# Fitting a minibinder to an exposed strand edge

The exposed edge of a β-strand poses a particular chemical problem. Its backbone can hydrogen-bond to water as readily as to a partner, so a binder must pair with the strand and also complement the surrounding nonpolar and charged side chains. The target here, a Sel1 repeat family protein from Actinomycetes (possibly a single domain of it), presented such an edge flanked by helices.

Target sequence: MFSLPEILAKLADPDREAPGDPELRELFERDQDDRRDGVLRDGGGGRDLARRARCMEKFAAGEVRSPGDYYHLAMVMQHGGLAEHYHLAFELSRRAADAGCRPARRSAAAALDRWLLHMGLPQRYGTQYVDTGGHWSLYRVDPVTTDAERAVWDVPPLAEALARAEEMNRADGPR

Starting minibinder, 65 residues: DEEEAREALERLQEALRRVNSAKDPEERRARGTEFEQLLAAAQRYYPDLYAVPDEDGKVQIIREI

Predicted starting complex, target first:
């Protein structure tokens, strides 16, 4: 059985020619349904935990192969909510995106930013917003990151991210 | 609906301020319990909403758009 550090050490590149695994797609779809339906993270009878455990079994069995498989695995695993889950989600999504899975681009950037936040570090791309008492602002961003780098991962320019904070504050204000 | 989401977020924001203004560990623990309940309620409308401490141990809530 592989621990999360062992998975990271053994992680290869996706096979662009492999067919997508139907069970990984199903696990991803059920995971997304729970987000859409507002199911509490650990109150849904351990569904997130069960999906992660099944994903780990499939990885150990060599059944995670296509770019879509990497993306589906990343999305399920990140709901473990720990820094190590976001680290894994980033590494999986990055490889999926490099292999042509377009939805994984934004997911990789977001996973990296979440990982950095959980480590107490500035986010890389500017996908995460913070509220400390009724006012949203863009969580601190590494100043070295360029808009060209953001575009590689389908992340909007920094100015647009800053403008979104203003929109969030208007949307959450009194009506 | 949008009104329910806004109300859930407003309650959470108030609970956040209460946790961060607690004057002793007992008060912080009690307010923290309320905060966690309201966080879970808000997550129904904002599934990617989560909380992290800052370097001073104050609670921050985080959201992605």
């Amino acid at each position: 059985m592989f621990s999360l550090p062992e998975i990271l050490a053994k992680l290869a590149d996706p096979d662009r020619e492999a067919p997508g695994d139907p069970e990984l797609r199903e696990l991803f779809e059920r995971d997304q349904d729970d987000r859409r339906d507002g199911v509490l993270r650990d109150g849904g009878g351990g569904r997130d935990l069960a999906r992660r455990a099944r994903c780990m079994e499939k990885f150990a069995a060599g059944e995670v192969r296509s770019p879509g498989d990497y993306y589906h695995l990343a999305m399920v695993m990140q709901h473990g909510g720990l820094a190590e889950h976001y680290h894994l989600a980033f590494e999986l999504s990055r490889r999926a995106a490099d292999a042509g899975c377009r939805p994984a681009r934004r997911s990789a950037a977001a996973a990296l930013d979440r990982w950095l936040l959980h480590m107490g570090l500035p986010q890389r791309y500017g996908t995460q917003y913070v509220d400390t008492g009724g006012h949203w602002s863009l969580y601190r961003v590494d100043p070295v990151t360029t808009d060209a780098e953001r575009a590689v991962w389908d992340v909007p320019p920094l100015a647009e991210a800053l403008a979104r904070a203003e929109e969030m504050n208007r949307a959450d204000g009194p009506r | 609906d949008e009104e329910e989401a806004r109300e859930a977020l407003e309650r959470l924001q108030e609970a956040l301020r209460r946790v961060n203004s607690a004057k002793d560990p007992e008060e912080r623990r009690a307010r923290g319990t309320e905060f966690e309940q309201l966080l879970a309620a808000a997550q129904r409308y904002y599934p990617d909403l989560y909380a992290v401490p800052d370097e001073d141990g104050k609670v921050q809530i985080i959201r992605e758009i």

All structures and effects on binding described here came from computational prediction, not from experiment.

In the starting model, the binder's second strand paired with the target, binder Ile61 and Arg63 forming backbone hydrogen bonds with target Asp131 and Tyr129, respectively. The binder's helices and first strand added contacts on either side. Each trial made one mutation in the template, the best design up to that point.

## Trial 1: Q13R

Q13R, in the binder's first helix, was favored by the calculation. Gln13 had hydrogen-bonded to target Asp131 and rested against Gly134. Arginine formed a salt bridge with Asp131 and a hydrogen bond to the Gly134 backbone, suggesting that a longer, positive side chain suited this acidic spot. Binder Tyr46 also gained contact with target Asp172. The mutant became the template.

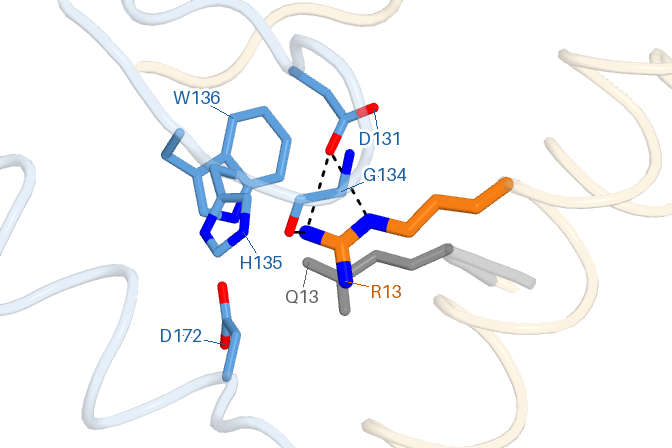
Q13R near Asp131 and Gly134, with the old side chain in gray, the new one in orange and target residues in blue. Dashes in these pictures mark polar contacts in a single prediction; the text counts only contacts that most of the models share.

## Trial 2: Y46F

The loop mutation Y46F was computed to be neutral and was not kept. Removing the hydroxyl eliminated a hydrogen bond to target Asp172 and left the ring only grazing that residue, while binder Ala40 gained contact with target Leu40. The hydrogen bond apparently contributed little on balance.

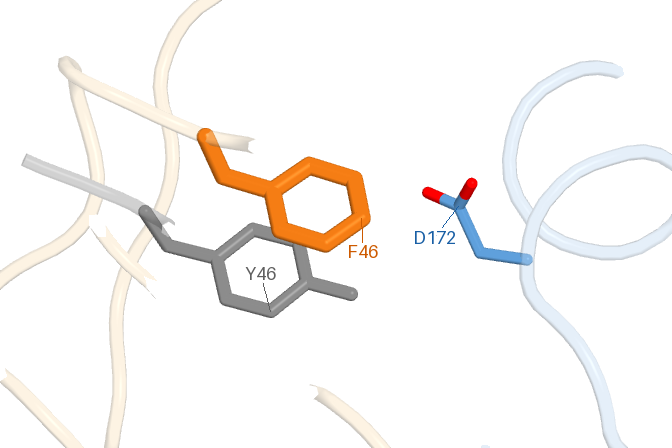
Y46F beside target Asp172.

## Trial 3: R44W

R44W, in the second helix, brought neither predicted gain nor loss, so the template stood. Arg44 had lain against target Leu40, whereas tryptophan met Gly38. Binder Tyr46 lost its hydrogen bond and packing with target Asp172, again suggesting that this link was dispensable.

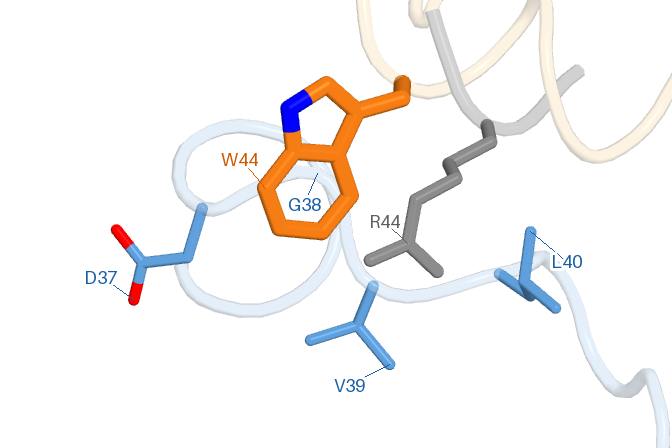
R44W with target Asp37, Gly38, Val39 and Leu40.

## Trial 4: R6D

Reversing a charge in the first helix with R6D left the score about level, and Arg6 stayed. Arginine had only brushed target Ala171 and Gly173, and aspartate made no lasting contact. The link between binder Tyr46 and target Asp172 disappeared here too, without evident cost.

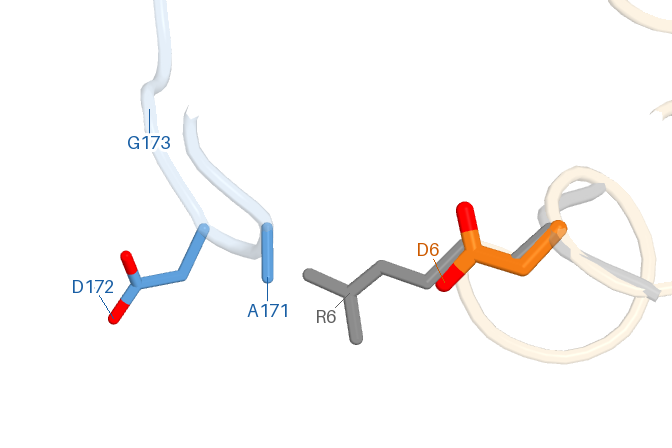
R6D near target Ala171, Asp172 and Gly173.

## Trial 5: P47E

P47E, in the loop before the first strand, was strongly disfavored by the calculation and was discarded. The Pro47 backbone had hydrogen-bonded to target Arg41, but glutamate found no stable partner. The binder shifted, and its Leu9, Arg13 and Ile61 lost interactions with target Trp136, Gly134 and Asp131, respectively. Because proline restricts backbone rotation, it may have held the loop in a shape that positioned the rest of the interface.

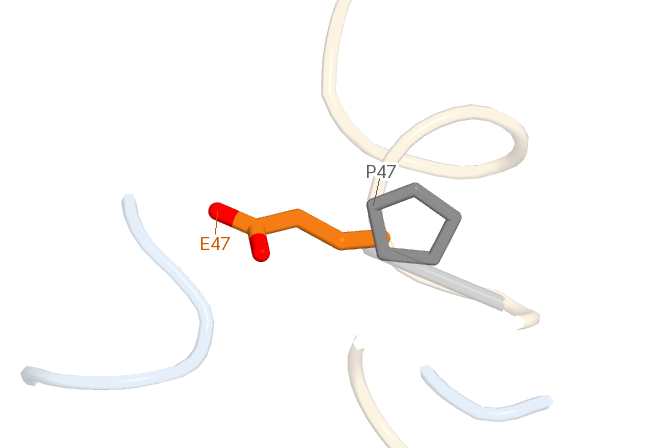
P47E, with the old binder superimposed on the new pose and no target residue near enough to draw.

## Trial 6: R63L

On the pairing strand, R63L was equivalent to the template by the score and was not adopted. Leucine preserved the backbone hydrogen bond to target Tyr129 and contact with Trp136, but gave up Met168 and the salt bridge to Asp172. Binder Leu9, Arg13 and Tyr46 also lost interactions. Backbone pairing and nonpolar contact seemed to matter more at position 63 than charge.

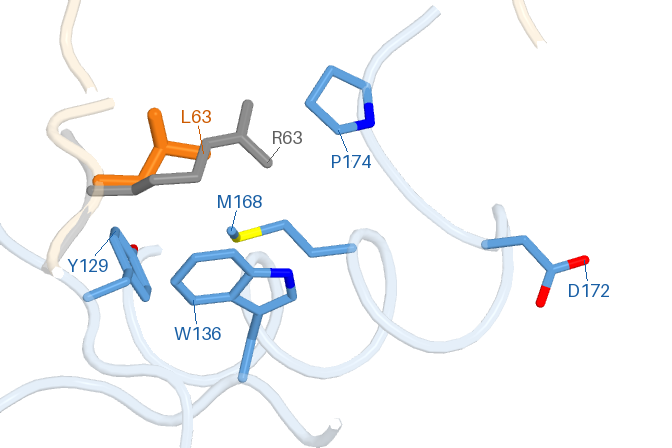
R63L among target Tyr129, Trp136, Met168 and Asp172.

## Trial 7: Q60E

The calculation was indifferent to Q60E, earlier in the same strand, and Gln60 remained. Both side chains leaned on target Val130. Glutamine and glutamate have nearly the same shape, which was probably what this contact depended on.

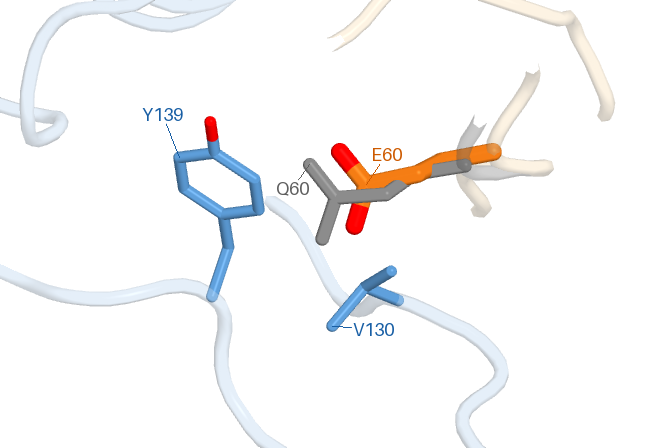
Q60E with target Val130 and Tyr139.

## Trial 8: E55D

Shortening an acidic loop residue through E55D produced no appreciable predicted change, and the template was retained. Aspartate maintained the salt bridge to target Arg140, so the loop seemed able to accommodate the missing methylene group.

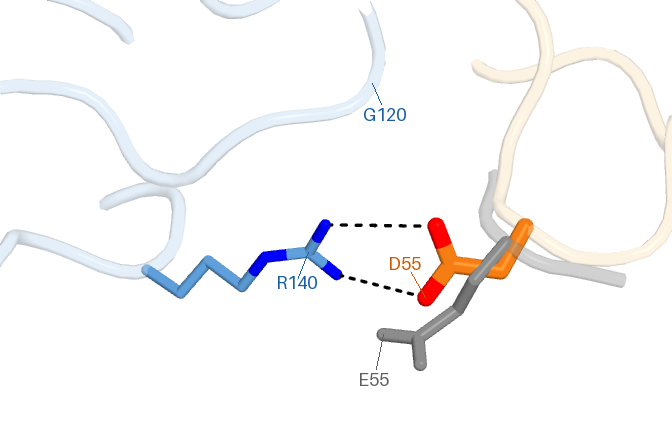
E55D near target Gly120 and Arg140.

## Trial 9: I61Y

I61Y, in the pairing strand, caused a large predicted loss and was rejected. Ile61 had combined its backbone hydrogen bond to target Asp131 with packing against Asp131 and Trp136. With tyrosine, the binder could not be placed reliably, leaving no new contacts to interpret. Plausibly, the rigid ring did not fit where a compact, β-branched side chain had.

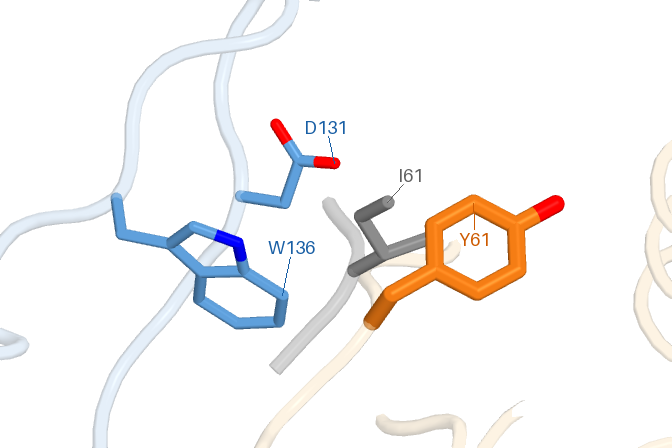
I61Y with target Asp131 and Trp136.

## Trial 10: I62F

One position along, I62F was computed to be favorable. Ile62 had occupied a patch formed by target Leu117, Val130 and Tyr139. Phenylalanine kept those contacts and also reached Tyr129, probably covering the hydrophobic surface more completely, although binder Arg13 lost its packing against target Asp131. Adjacent strand residues point to opposite faces, which may explain why positions 61 and 62 responded so differently to a ring. The template now carried Q13R and I62F.

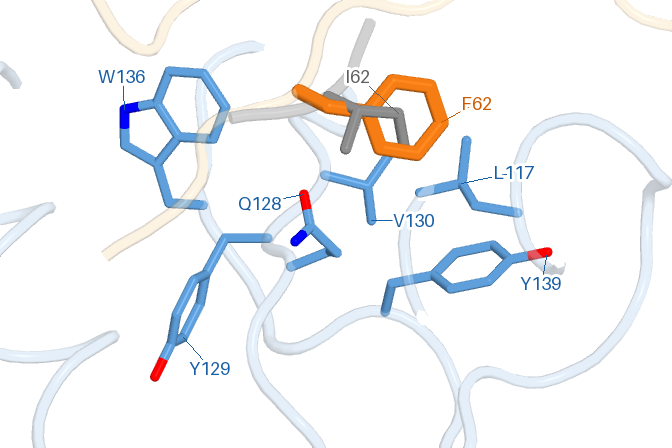
I62F among target Leu117, Tyr129, Val130 and Tyr139.

## Trial 11: I61R

I61R was far inferior to the new template by the score and was dropped. Arginine retained the backbone pairing and packing of isoleucine and added a salt bridge to target Asp131, but it also lay against the like-charged target Arg175. The binder moved, making new contacts with target Glu84 and Gly81, while binder Arg13 lost its bonds to Asp131 and Gly134, and binder Leu9 left target Trp136. Charge repulsion and competition for Asp131 may both have contributed. Together with I61Y, this suggested a poor tolerance for larger side chains.

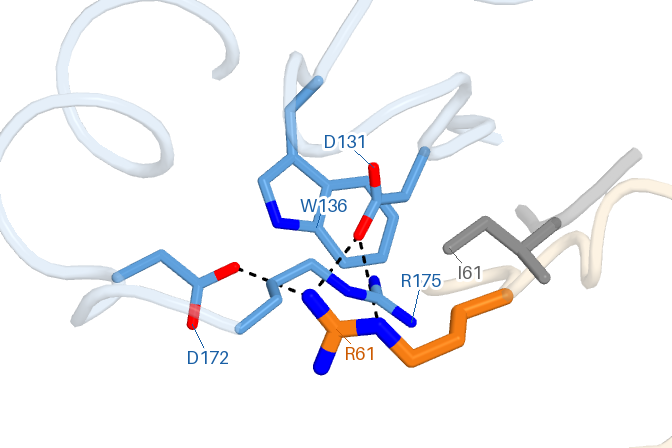
I61R with target Asp131, Trp136 and Arg175.

## Trial 12: E10L

E10L, in the first helix, was neutral in the calculation and was not carried forward. Neither glutamate nor leucine engaged the target persistently, so the added hydrophobic surface presumably had nothing to bury itself against.

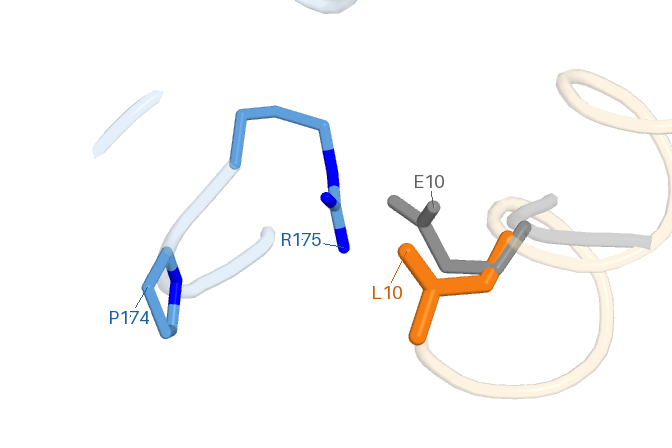
E10L near target Pro174 and Arg175.

## Trial 13: E64L

A predicted loss followed E64L, at the end of the pairing strand, and Glu64 was kept. Glutamate had formed a salt bridge with target Arg114 and a hydrogen bond with Gln128. Leucine still touched target Ala110 and Gln128 and added Thr127, but this packing apparently could not replace the polar bonds.

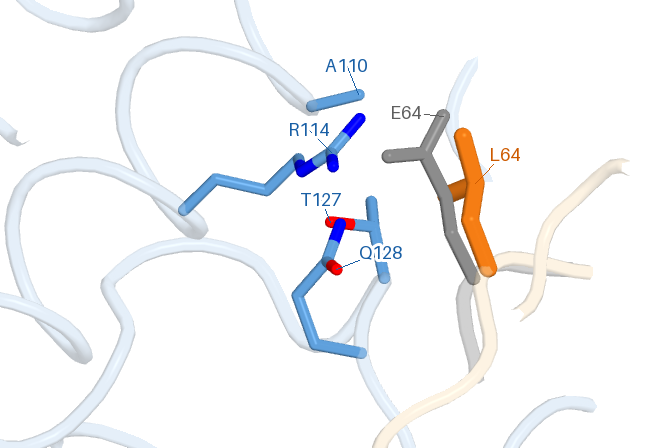
E64L among target Ala110, Arg114, Thr127 and Gln128.

## Trial 14: F62K

F62K was computed to be highly unfavorable, leaving the template unchanged. Lysine reached target Leu117 and Val130 but lost Tyr129 and Tyr139. The pose changed, separating binder Leu9, Val52 and Gln60 from target Trp136, His118 and Val130, respectively. A slender, charged side chain probably covered this patch poorly and was costly to remove from water.

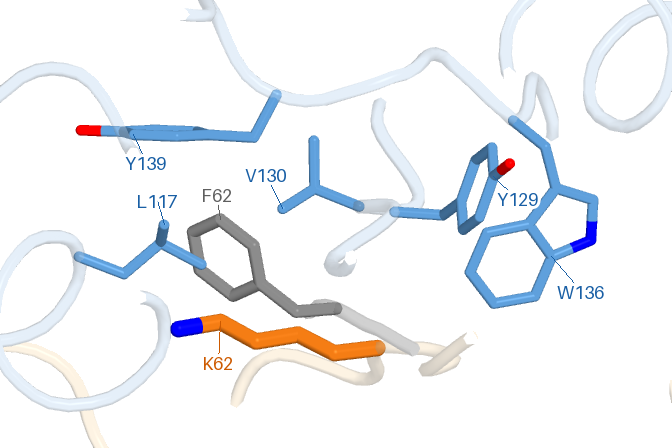
F62K with target Leu117, Tyr129, Val130 and Tyr139.

## Trial 15: R6T

Back in the first helix, R6T scored about the same as the template and did not replace it. Arg6 had skimmed target Ala171 and Asp172, and threonine made only glancing contact with Asp172, consistent with a position on the rim of the interface.

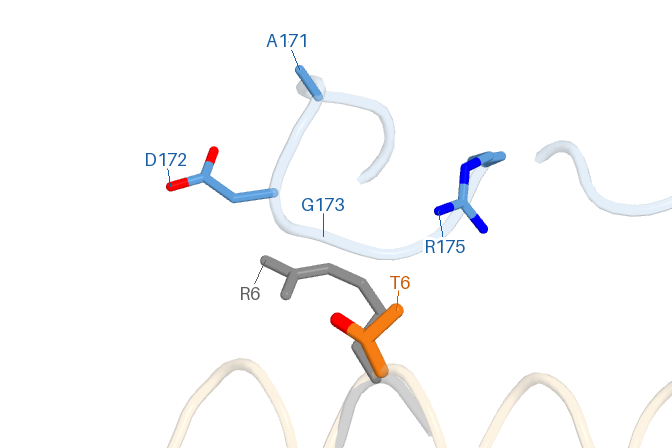
R6T near target Ala171 and Asp172.

## Trial 16: R6S

R6S was neither favored nor disfavored by the calculation and was set aside. Serine exchanged arginine's faint contacts for similarly faint ones with target Asp172, Gly173 and Arg175. Side-chain length seemed unimportant here.

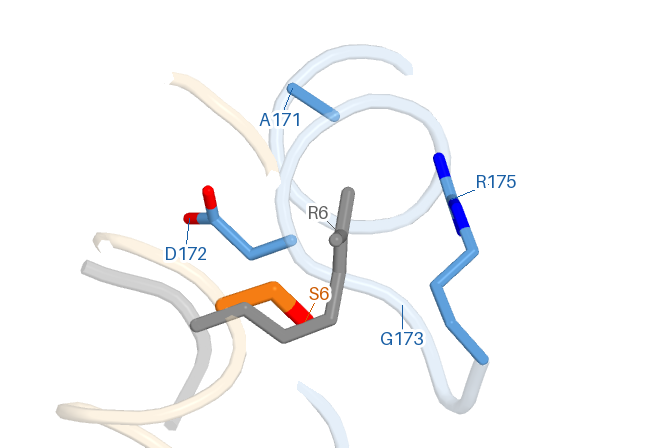
R6S near target Asp172, Gly173 and Arg175.

## Trial 17: I65L

At the binder's C-terminus, I65L made no real difference to the score, and Ile65 stayed. Leucine kept contact with target Arg164 and added Tyr129 and Met168, but the backbone hydrogen bond to Arg106 was lost. These changes may have offset each other.

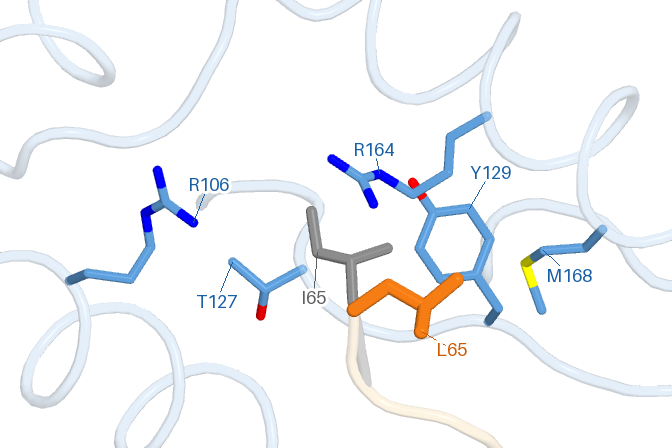
I65L among target Arg106, Tyr129, Arg164 and Met168.

## Trial 18: R6Y

The computed effect of R6Y was negligible, so the template was retained. Tyrosine settled against target Asp172 and Arg175, where arginine had scarcely reached the surface. The closer contact did not explain why the outcome was level.

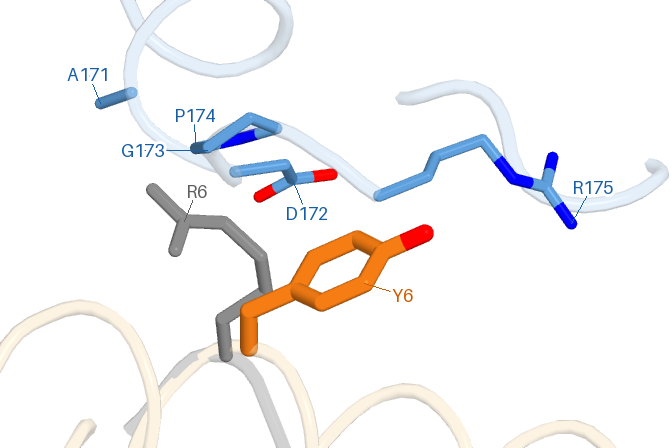
R6Y beside target Asp172 and Arg175.

## Trial 19: E64I

E64I was inferior by the score and was not kept. Isoleucine maintained packing with target Ala110 and Gln128, and binder Ala40 gained contact with target Leu40, but the Arg114 salt bridge and Gln128 hydrogen bond vanished. Since isoleucine generally suits strands, this result and that of E64L pointed to the missing carboxylate as the likely cause.

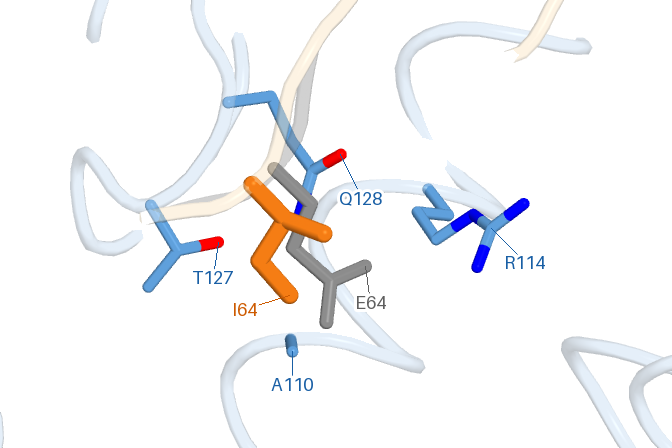
E64I with target Ala110, Arg114 and Gln128.

## The final design

The best design combined Q13R and I62F and was far superior to the starting minibinder by the score. Its interface was predicted with confidence.

Final sequence: DEEEAREALERLREALRRVNSAKDPEERRARGTEFEQLLAAAQRYYPDLYAVPDEDGKVQIFREI

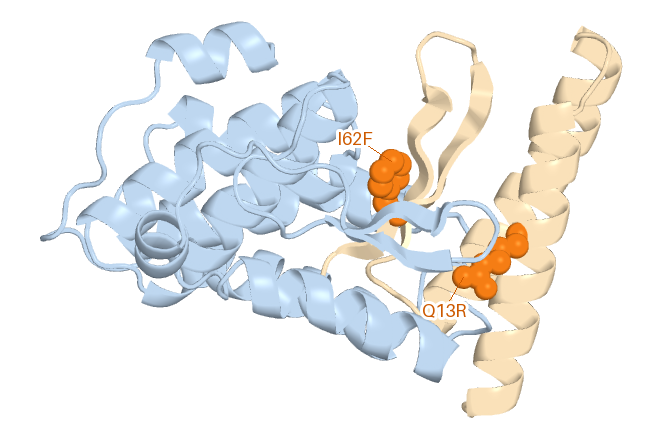
The final complex, with the target in pale blue, the binder in pale orange and the side chains introduced by Q13R and I62F as orange spheres.

## What this target wants from a binder

The predictions favored a binder strand paired through positions 61 and 63 with the backbone of target Asp131 and Tyr129. Among the side chains tried, they preferred compact, hydrophobic isoleucine at 61 beside target Trp136, an aromatic ring at 62 over target Leu117, Tyr129, Val130 and Tyr139, and a carboxylate at 64 facing target Arg114 and Gln128. Away from the strand, they favored arginine at 13 for target Asp131 and proline at 47, probably for loop shape.

Binder positions 6, 10, 44, 46, 55, 60, 63 and 65 tolerated the tested mutations without predicted gain. The changes to avoid, according to the calculation, were aliphatic replacements for Glu64 and, above all, tyrosine or arginine at 61, lysine at 62 and glutamate at 47.